The target was the secretory immunoglobulin A-binding protein EsiB from an unclassified Arsenophonus.

Target sequence: MSAAYKQETDAQNNLAVLYATGKGIKKNIFRAIMWFATAAKLNNTVAKENLTRLQTSLVVKPTDLKLSKKYD

Starting nanobody, numbered sequentially along the chain: QVQLVESGGGVVQPGRSLRLSCAASGSVFLLDTMGWYRQAPGKQRELVASIRIRSGSTNYADSVKGRFTISRDNSKNTMYLQMNSLKPEDTAVYYCYAKTIFRPSPPGDRRNDYWGQGTQVTVSS

Predicted structure:
Amino acid sequence: MSAAYKQETDAQNNLAVLYATGKGIKKNIFRAIMWFATAAKLNNTVAKENLTRLQTSLVVKPTDLKLSKKYD
Amino acid sequence: QVQLVESGGGVVQPGRSLRLSCAASGSVFLLDTMGWYRQAPGKQRELVASIRIRSGSTNYADSVKGRFTISRDNSKNTMYLQMNSLKPEDTAVYYCYAKTIFRPSPPGDRRNDYWGQGTQVTVSS
């Protein structure tokens, strides 16, 4: 994986963190999942781990019912 | 978004005690670590103590071991620093900080950590 490719997936991961936390931008869990998953599909291991962490936190918080509808 | 508010600073004589508080609000379920840094005039900000929220594991700077105790009240999302046997060299602005469960890429980037505004502690006669 080239350095330019890794920099892109690092940026995708870090953008997803901003969406997941709402730091500096409006919180958006759907966008956070999308960007973590995009970086994870391109073998960014930090993003794979962060996606798991986010998904685990959503299972504990059932008020995010939009994601549960997708699993039906 | 997480907000951190420190309190409990002040002016005290050497050998006395203070208790600092840091109240966390907002998306607090995302937090993994909380702790305290301090910065004396003309010096770099240095770690004082930290606590892992889920495990309760603590870490202390050598200069404060045995005198300072970090703790957390799970019910109030509030972290405390009990500072005993205070010395003039403990004089500094004390900052609360917090890290989320999410890891930056590359690791070690602290730009996404949360910081309070600081509370002054002055130890003098």

All structures and effects on binding described here came from computation rather than experiment.

## Step 1: Positions 105 and 111

The first step made S105→G + R111→L in the binder's CDR3. S105 had contacted target D10, N13 and V46, hydrogen bonding to D10, while the R111 backbone had bonded to target K23. The variant was expected to bind more tightly than the starting design and became the baseline.

G105 kept only a backbone hydrogen bond to target N14, and L111 settled against target N14 and L18. Binder F29 also reached target L58, and the binder's R110 backbone bonded to K23. Leucine plausibly suited the nonpolar surface at L18, although neither mutation was isolated.

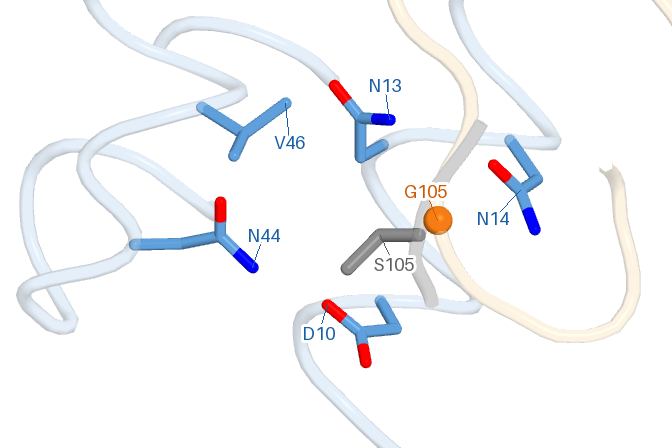
S105→G near target D10, N13, N14 and V46, with the old side chain in gray, the new in orange and target residues in blue. These views use one predicted model apiece and draw its polar contacts as dashes; the description keeps to bonds found in a majority of the models.

## Step 2: Positions 104 and 108

P104→H + G108→E changed two CDR3 residues that only grazed target N14 and, for P104, N13. With this pair, the binder ended up with weaker predicted binding than the baseline. Both new residues stayed peripheral, so contacts did not explain the loss. Replacing proline and glycine may have altered the loop's preferred shape.

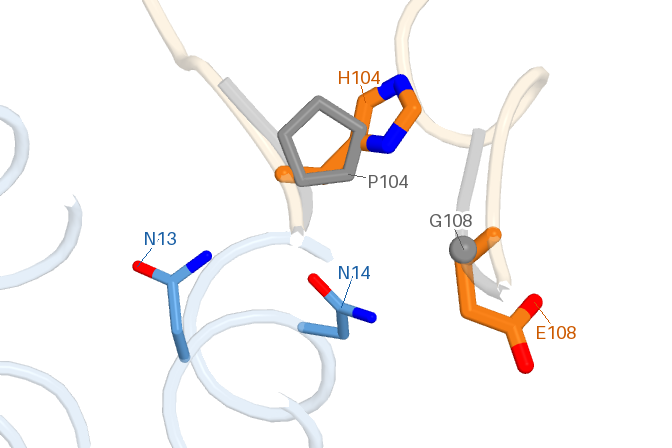
P104→H + G108→E beside target N13 and N14.

## Step 3: Positions 29, 110 and 111

Before F29→V + R110→Y + L111→N, F29 in CDR1 lay against target S57 and L58, the R110 backbone bonded to target K23, and L111 covered target N14 and L18. Benchmarked against the baseline, the variant ranked far lower for predicted binding.

V29 only brushed S57, Y110 had no lasting contact, and N111 traded packing for a backbone bond to K23. Binder P106 gained contact with target D10. Lost hydrophobic contact probably contributed, but the cost could not be assigned to one mutation.

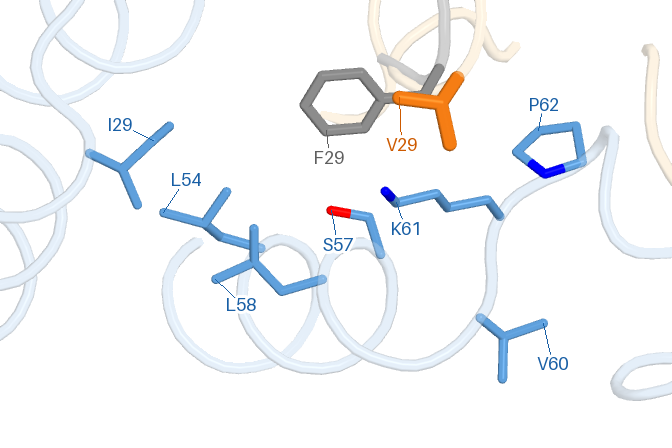
F29→V near target L54, S57, L58 and K61.

## Step 4: Positions 102, 105 and 114

F102→N + G105→Y + Y114→E altered three CDR3 sites. F102 had nestled among target V17, A20, T21, F36, N50 and L54, the G105 backbone had bonded to target N14, and Y114 had rested on target K23. In this mutant, predicted binding was greatly diminished. The binder could not be placed reliably, leaving its contacts unknown. Removing a ring from a largely hydrophobic pocket was one plausible cause.

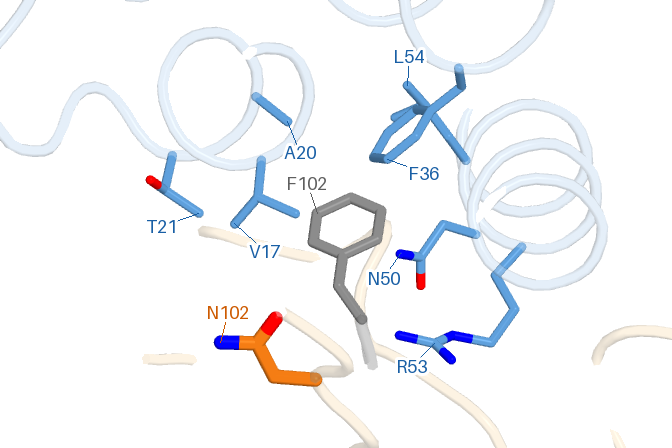
F102→N with target V17, A20, T21, F36, N50 and L54.

## Step 5: Positions 29 and 102

F29→W + F102→Y enlarged two binder rings, one on target S57 and L58 and the other in the pocket around target F36. In the computed comparison, the advantage went to the baseline. W29 made only glancing contact with target K27 and K61, whereas Y102 kept the pocket contacts and added target R53. Either a poorly fitting tryptophan or a partly buried hydroxyl could have been responsible.

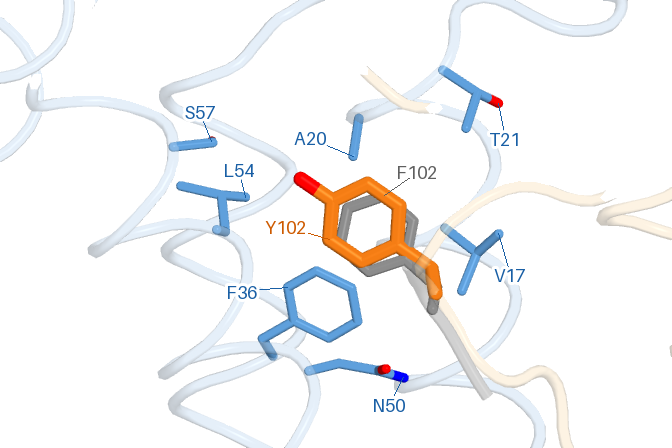
F102→Y among target V17, A20, T21, F36 and L54.

## Step 6: Positions 102, 105 and 111

F102→Y + G105→A + L111→F changed the binder's pocket residue, the glycine bonded to target N14 and the leucine on target N14 and L18. The variant was expected to bind about as well as the baseline, which was retained.

Y102 again added target R53, A105 reached target D10, N13 and V46, and F111 added target V17 and a backbone bond to K23. Binder I101 and N112 gained interactions, while binder F29 and R110 each lost one. Gains and losses may have cancelled.

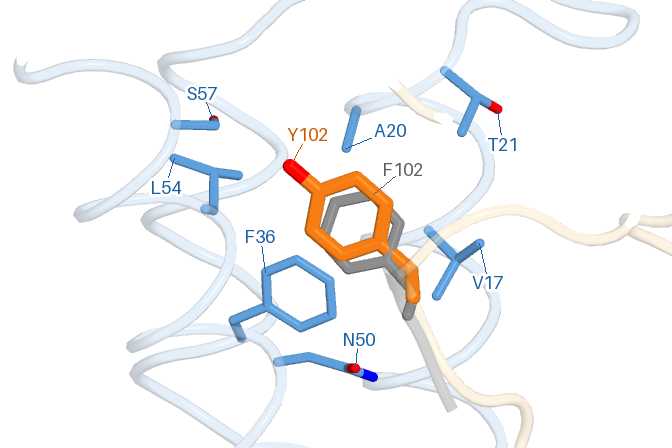
F102→Y surrounded by target V17, T21, F36, N50 and L54.

## Step 7: Position 101

I101→D replaced a CDR3 side chain that lay against target R53. The binder ended up with far worse predicted binding than the baseline, and no dependable bound arrangement emerged. Although aspartate can pair with arginine, the result suggested that this site needed a longer or less polar side chain to lie along R53.

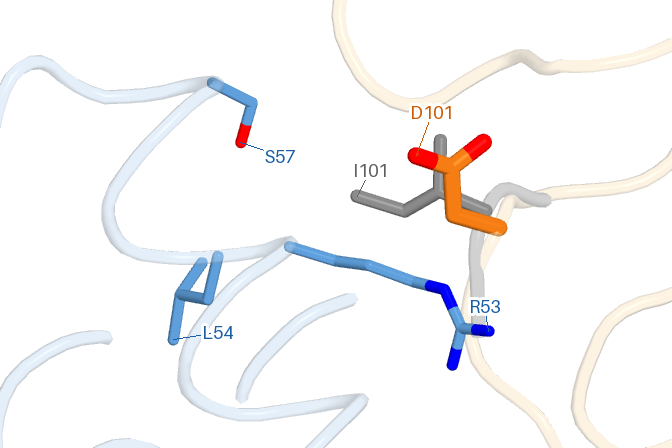
I101→D beside target R53, L54 and S57.

## Step 8: Positions 30, 101 and 114

L30→S + I101→L + Y114→H changed binder residues resting on target T21, R53 and K23, respectively. Set against the baseline, the variant ranked far lower for computed binding.

L101 and H114 kept their partners, but S30 scarcely reached T21, and binder F102 lost its contact there too. Binder S27 gained a hydrogen bond to the T21 backbone. Looser packing around T21 was a possible cause, as was the smaller ring at 114.

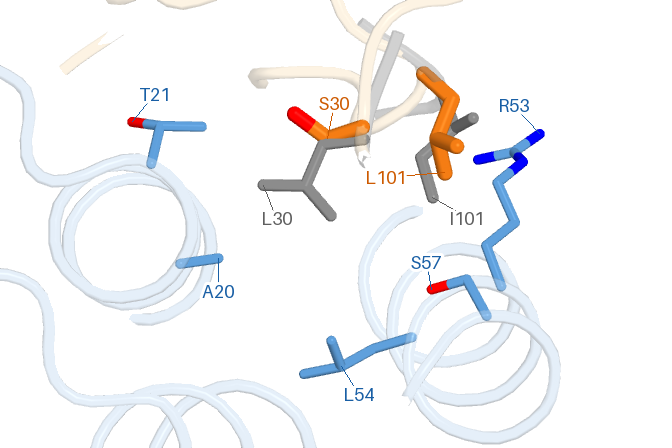
L30→S + I101→L near target A20, T21, R53 and L54.

## Step 9: Positions 29, 100 and 114

F29→S + T100→D + Y114→W came next. F29 had contacted target S57 and L58, T100 had skimmed target T21, and Y114 had lain on target K23. Predicted binding was enhanced in this mutant, which became the baseline.

S29 made no persistent contact and D100 remained marginal, but W114 spanned both T21 and K23. The broader ring offered a likely explanation, though this step did not isolate it. The F29 contacts appeared dispensable in this combination.

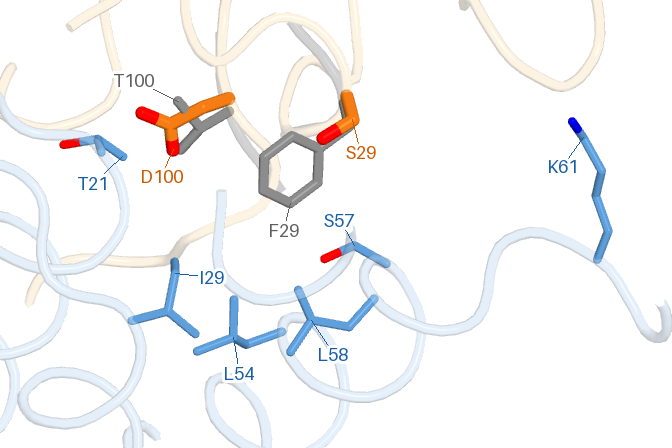
F29→S + T100→D with target T21, S57 and L58.

## Step 10: Position 114

W114→D put a short acidic side chain in place of the ring covering target T21 and K23. Between variant and baseline, the prediction favored the baseline. D114 formed a salt bridge with K23, but binder L30 lost contact with T21 and binder R110 lost its backbone bond to K23. A charge pair apparently could not replace broad packing against threonine and lysine.

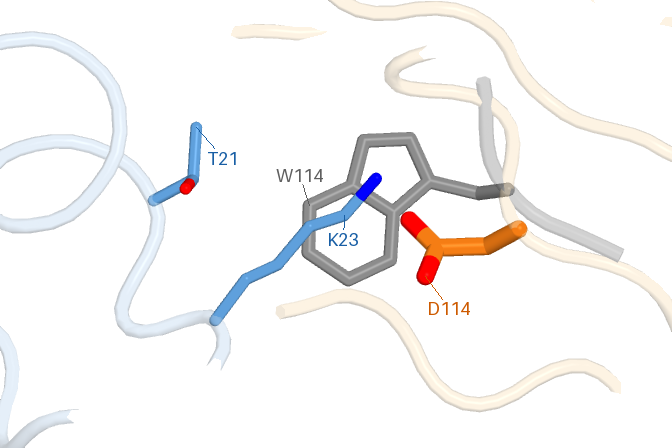
W114→D beside target T21 and K23.

## Step 11: Positions 29, 30 and 101

Before S29→T + L30→V + I101→Q, S29 had no stable partner, L30 touched target T21 and I101 touched target R53. The variant was expected to bind less tightly than the baseline.

Q101 retained R53 and hydrogen bonded to target S57, while T29 and V30 hardly met the target. T21 gained contact with binder D100 but lost binder positions 30 and 102, and hydrogen bonds to target K23 and K27 disappeared. As in step 8, disturbed packing around T21 may have outweighed the gains.

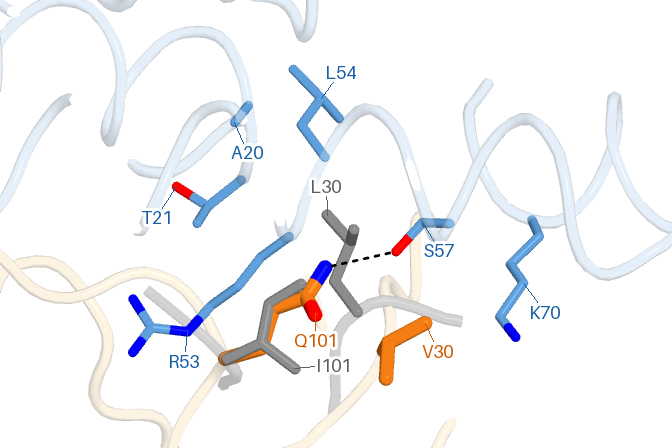
L30→V + I101→Q near target T21, R53 and S57.

## Step 12: Positions 111 and 114

L111→W + W114→Y enlarged the binder residue on target N14 and L18 and shrank the one on target T21 and K23. With both changes, modelled binding ended up far worse than the baseline's.

W111 kept the leucine's contacts, but Y114 no longer reached T21. Binder R110 lost its backbone bond to K23, while binder P106 gained one to N14. The bulk of W111 may have shifted the loop, compounding the lost T21 contact.

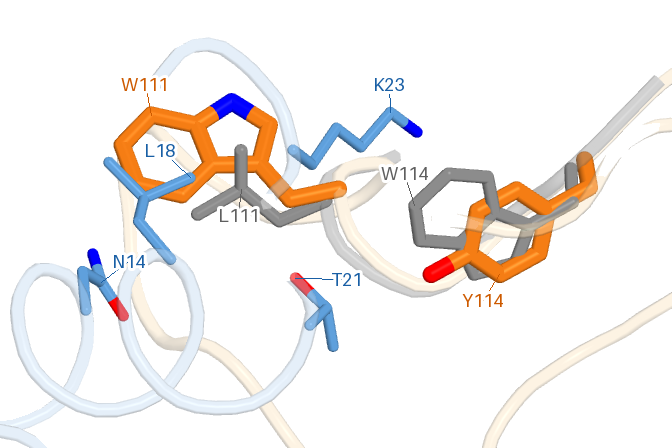
L111→W + W114→Y with target N14, L18, T21 and K23.

## Step 13: Position 113

D113→E lengthened a CDR3 residue whose backbone hydrogen bonded to target K23. Compared with the baseline, the variant ranked higher for predicted binding and was carried forward. E113 made the same bond, so contacts did not account for the gain. The longer side chain may have placed its negative charge more favorably near the lysine.

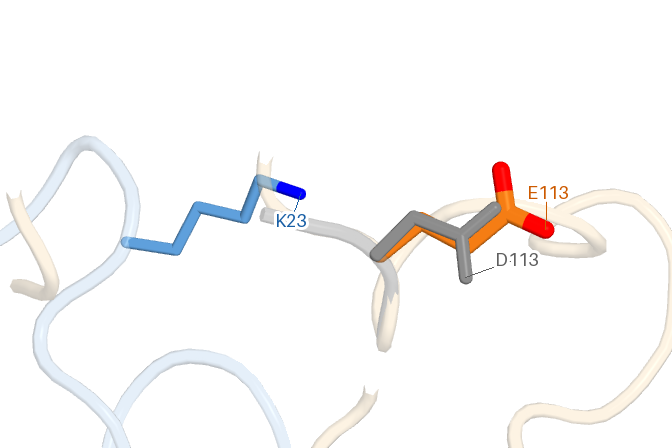
D113→E beside target K23.

## Step 14: Position 27

S27→D changed a CDR1 serine that hydrogen bonded to target K27 and the backbone of target T21. Predicted binding was roughly preserved in the mutant, and the baseline kept serine. D27 lay against K27 and formed a salt bridge with it but gave up the T21 bond, apparently an even exchange.

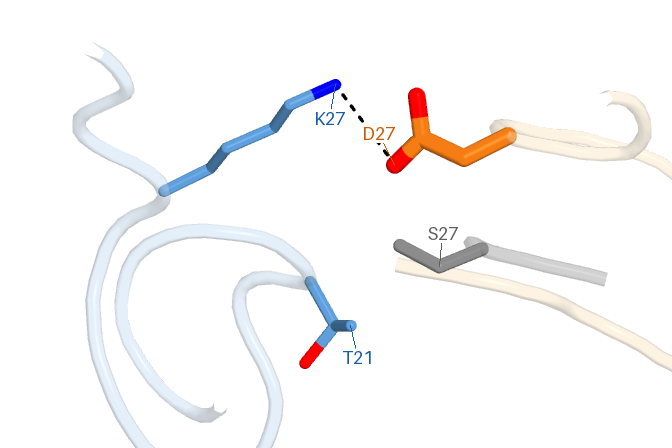
Binder S27→D near target T21 and K27.

## Step 15: Position 111

L111→F replaced the leucine that covered target N14 and L18 and bonded through its backbone to target K23. The computed comparison was essentially a tie, leaving the baseline unchanged. F111 covered the same two residues without the K23 bond, suggesting that either hydrophobic side chain served this patch.

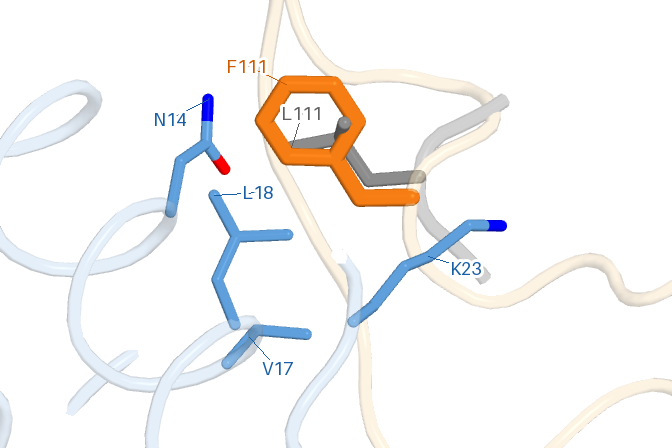
L111→F with target N14, V17, L18 and K23.

## Step 16: Position 111

L111→D introduced a charge where the same leucine met target N14 and L18. This variant was expected to bind far less tightly than the baseline. D111 kept contact with L18 and the backbone bond to target K23 but lost N14, while binder I101 gained a backbone bond to target R53. Stripping water from a carboxylate beside nonpolar L18 was probably costly.

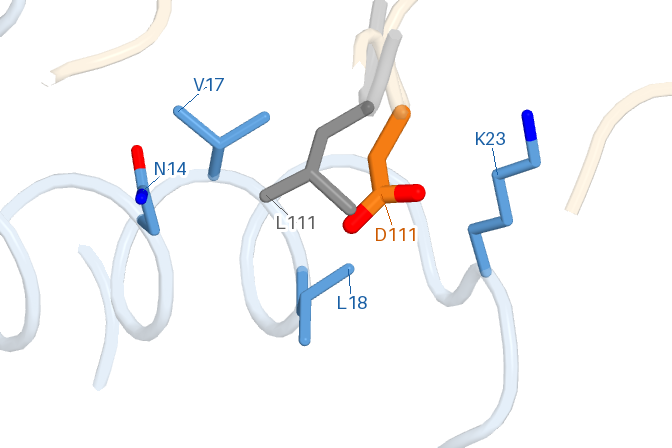
L111→D with target N14, V17, L18 and K23.

## Step 17: Position 114

W114→Y alone restored the starting residue where tryptophan spanned target T21 and K23. The binder ended up with poorer predicted binding than the baseline. Y114 touched only K23, supporting the inference that tryptophan's reach had helped in step 9. The loss was smaller than in step 12, implying that W111 had carried its own cost, although the backgrounds differed at position 113.

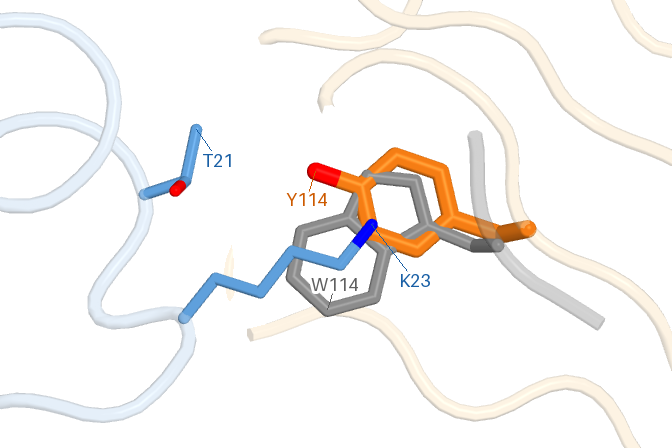
W114→Y beside target T21 and K23.

## Step 18: Position 107

P107→Y replaced a CDR3 proline in faint contact with target N14. Relative to the baseline, the variant ranked lower for modelled binding. Y107 remained peripheral, and binder P106 gained contact with target D10 and a backbone bond to N14. These contacts left the decline unexplained, though proline may have helped hold the loop's shape.

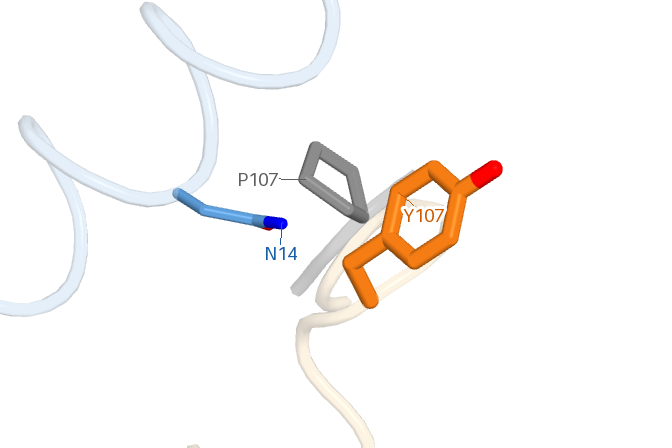
P107→Y near target N14.

## The final design and the target's preferences

The best design, reached in step 13, carried F29→S + T100→D + S105→G + R111→L + D113→E + Y114→W. It was predicted to bind far better than the starting nanobody, with a confidently modelled interface.

Final sequence: QVQLVESGGGVVQPGRSLRLSCAASGSVSLLDTMGWYRQAPGKQRELVASIRIRSGSTNYADSVKGRFTISRDNSKNTMYLQMNSLKPEDTAVYYCYAKDIFRPGPPGDRLNEWWGQGTQVTVSS

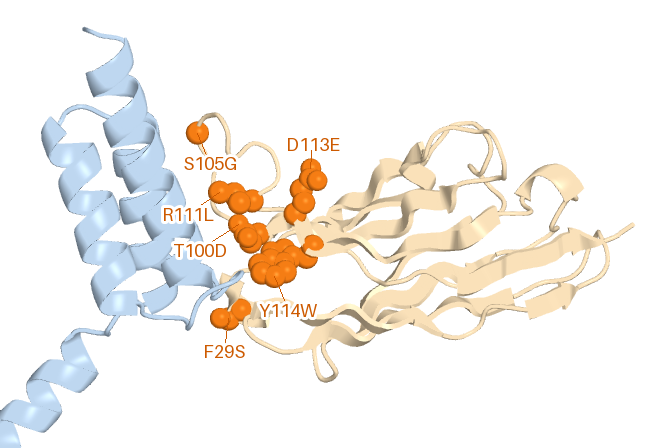
The final complex, with the target in pale blue, the binder in pale orange and side chains that differ from the start as orange spheres.

The predictions favored an interface carried mainly by hydrophobic packing from CDR3. Binder F102 filled the pocket formed by target V17, A20, T21, F36, N50 and L54, where tyrosine, tried only in combinations, showed no advantage. Binder position 111 suited leucine or phenylalanine against target N14 and L18, and position 114 suited tryptophan across target T21 and K23. Binder I101 on target R53 and binder L30 on target T21 were best retained, although L30 was never changed alone. Backbone hydrogen bonds to target N13, N14, K23 and N50 accompanied this packing, and glutamate was preferred to aspartate at binder position 113.

The predictions disfavored aspartate at binder positions 101, 111 and 114, even where a positive target residue lay alongside. They also argued against replacing binder P107 and, less directly, against disturbing P104 or G108, putting a small polar residue at 102, or enlarging 111 to tryptophan. Neither new salt bridge improved computed binding, whereas well-fitted nonpolar side chains appeared to suit even the target's lysine and arginine.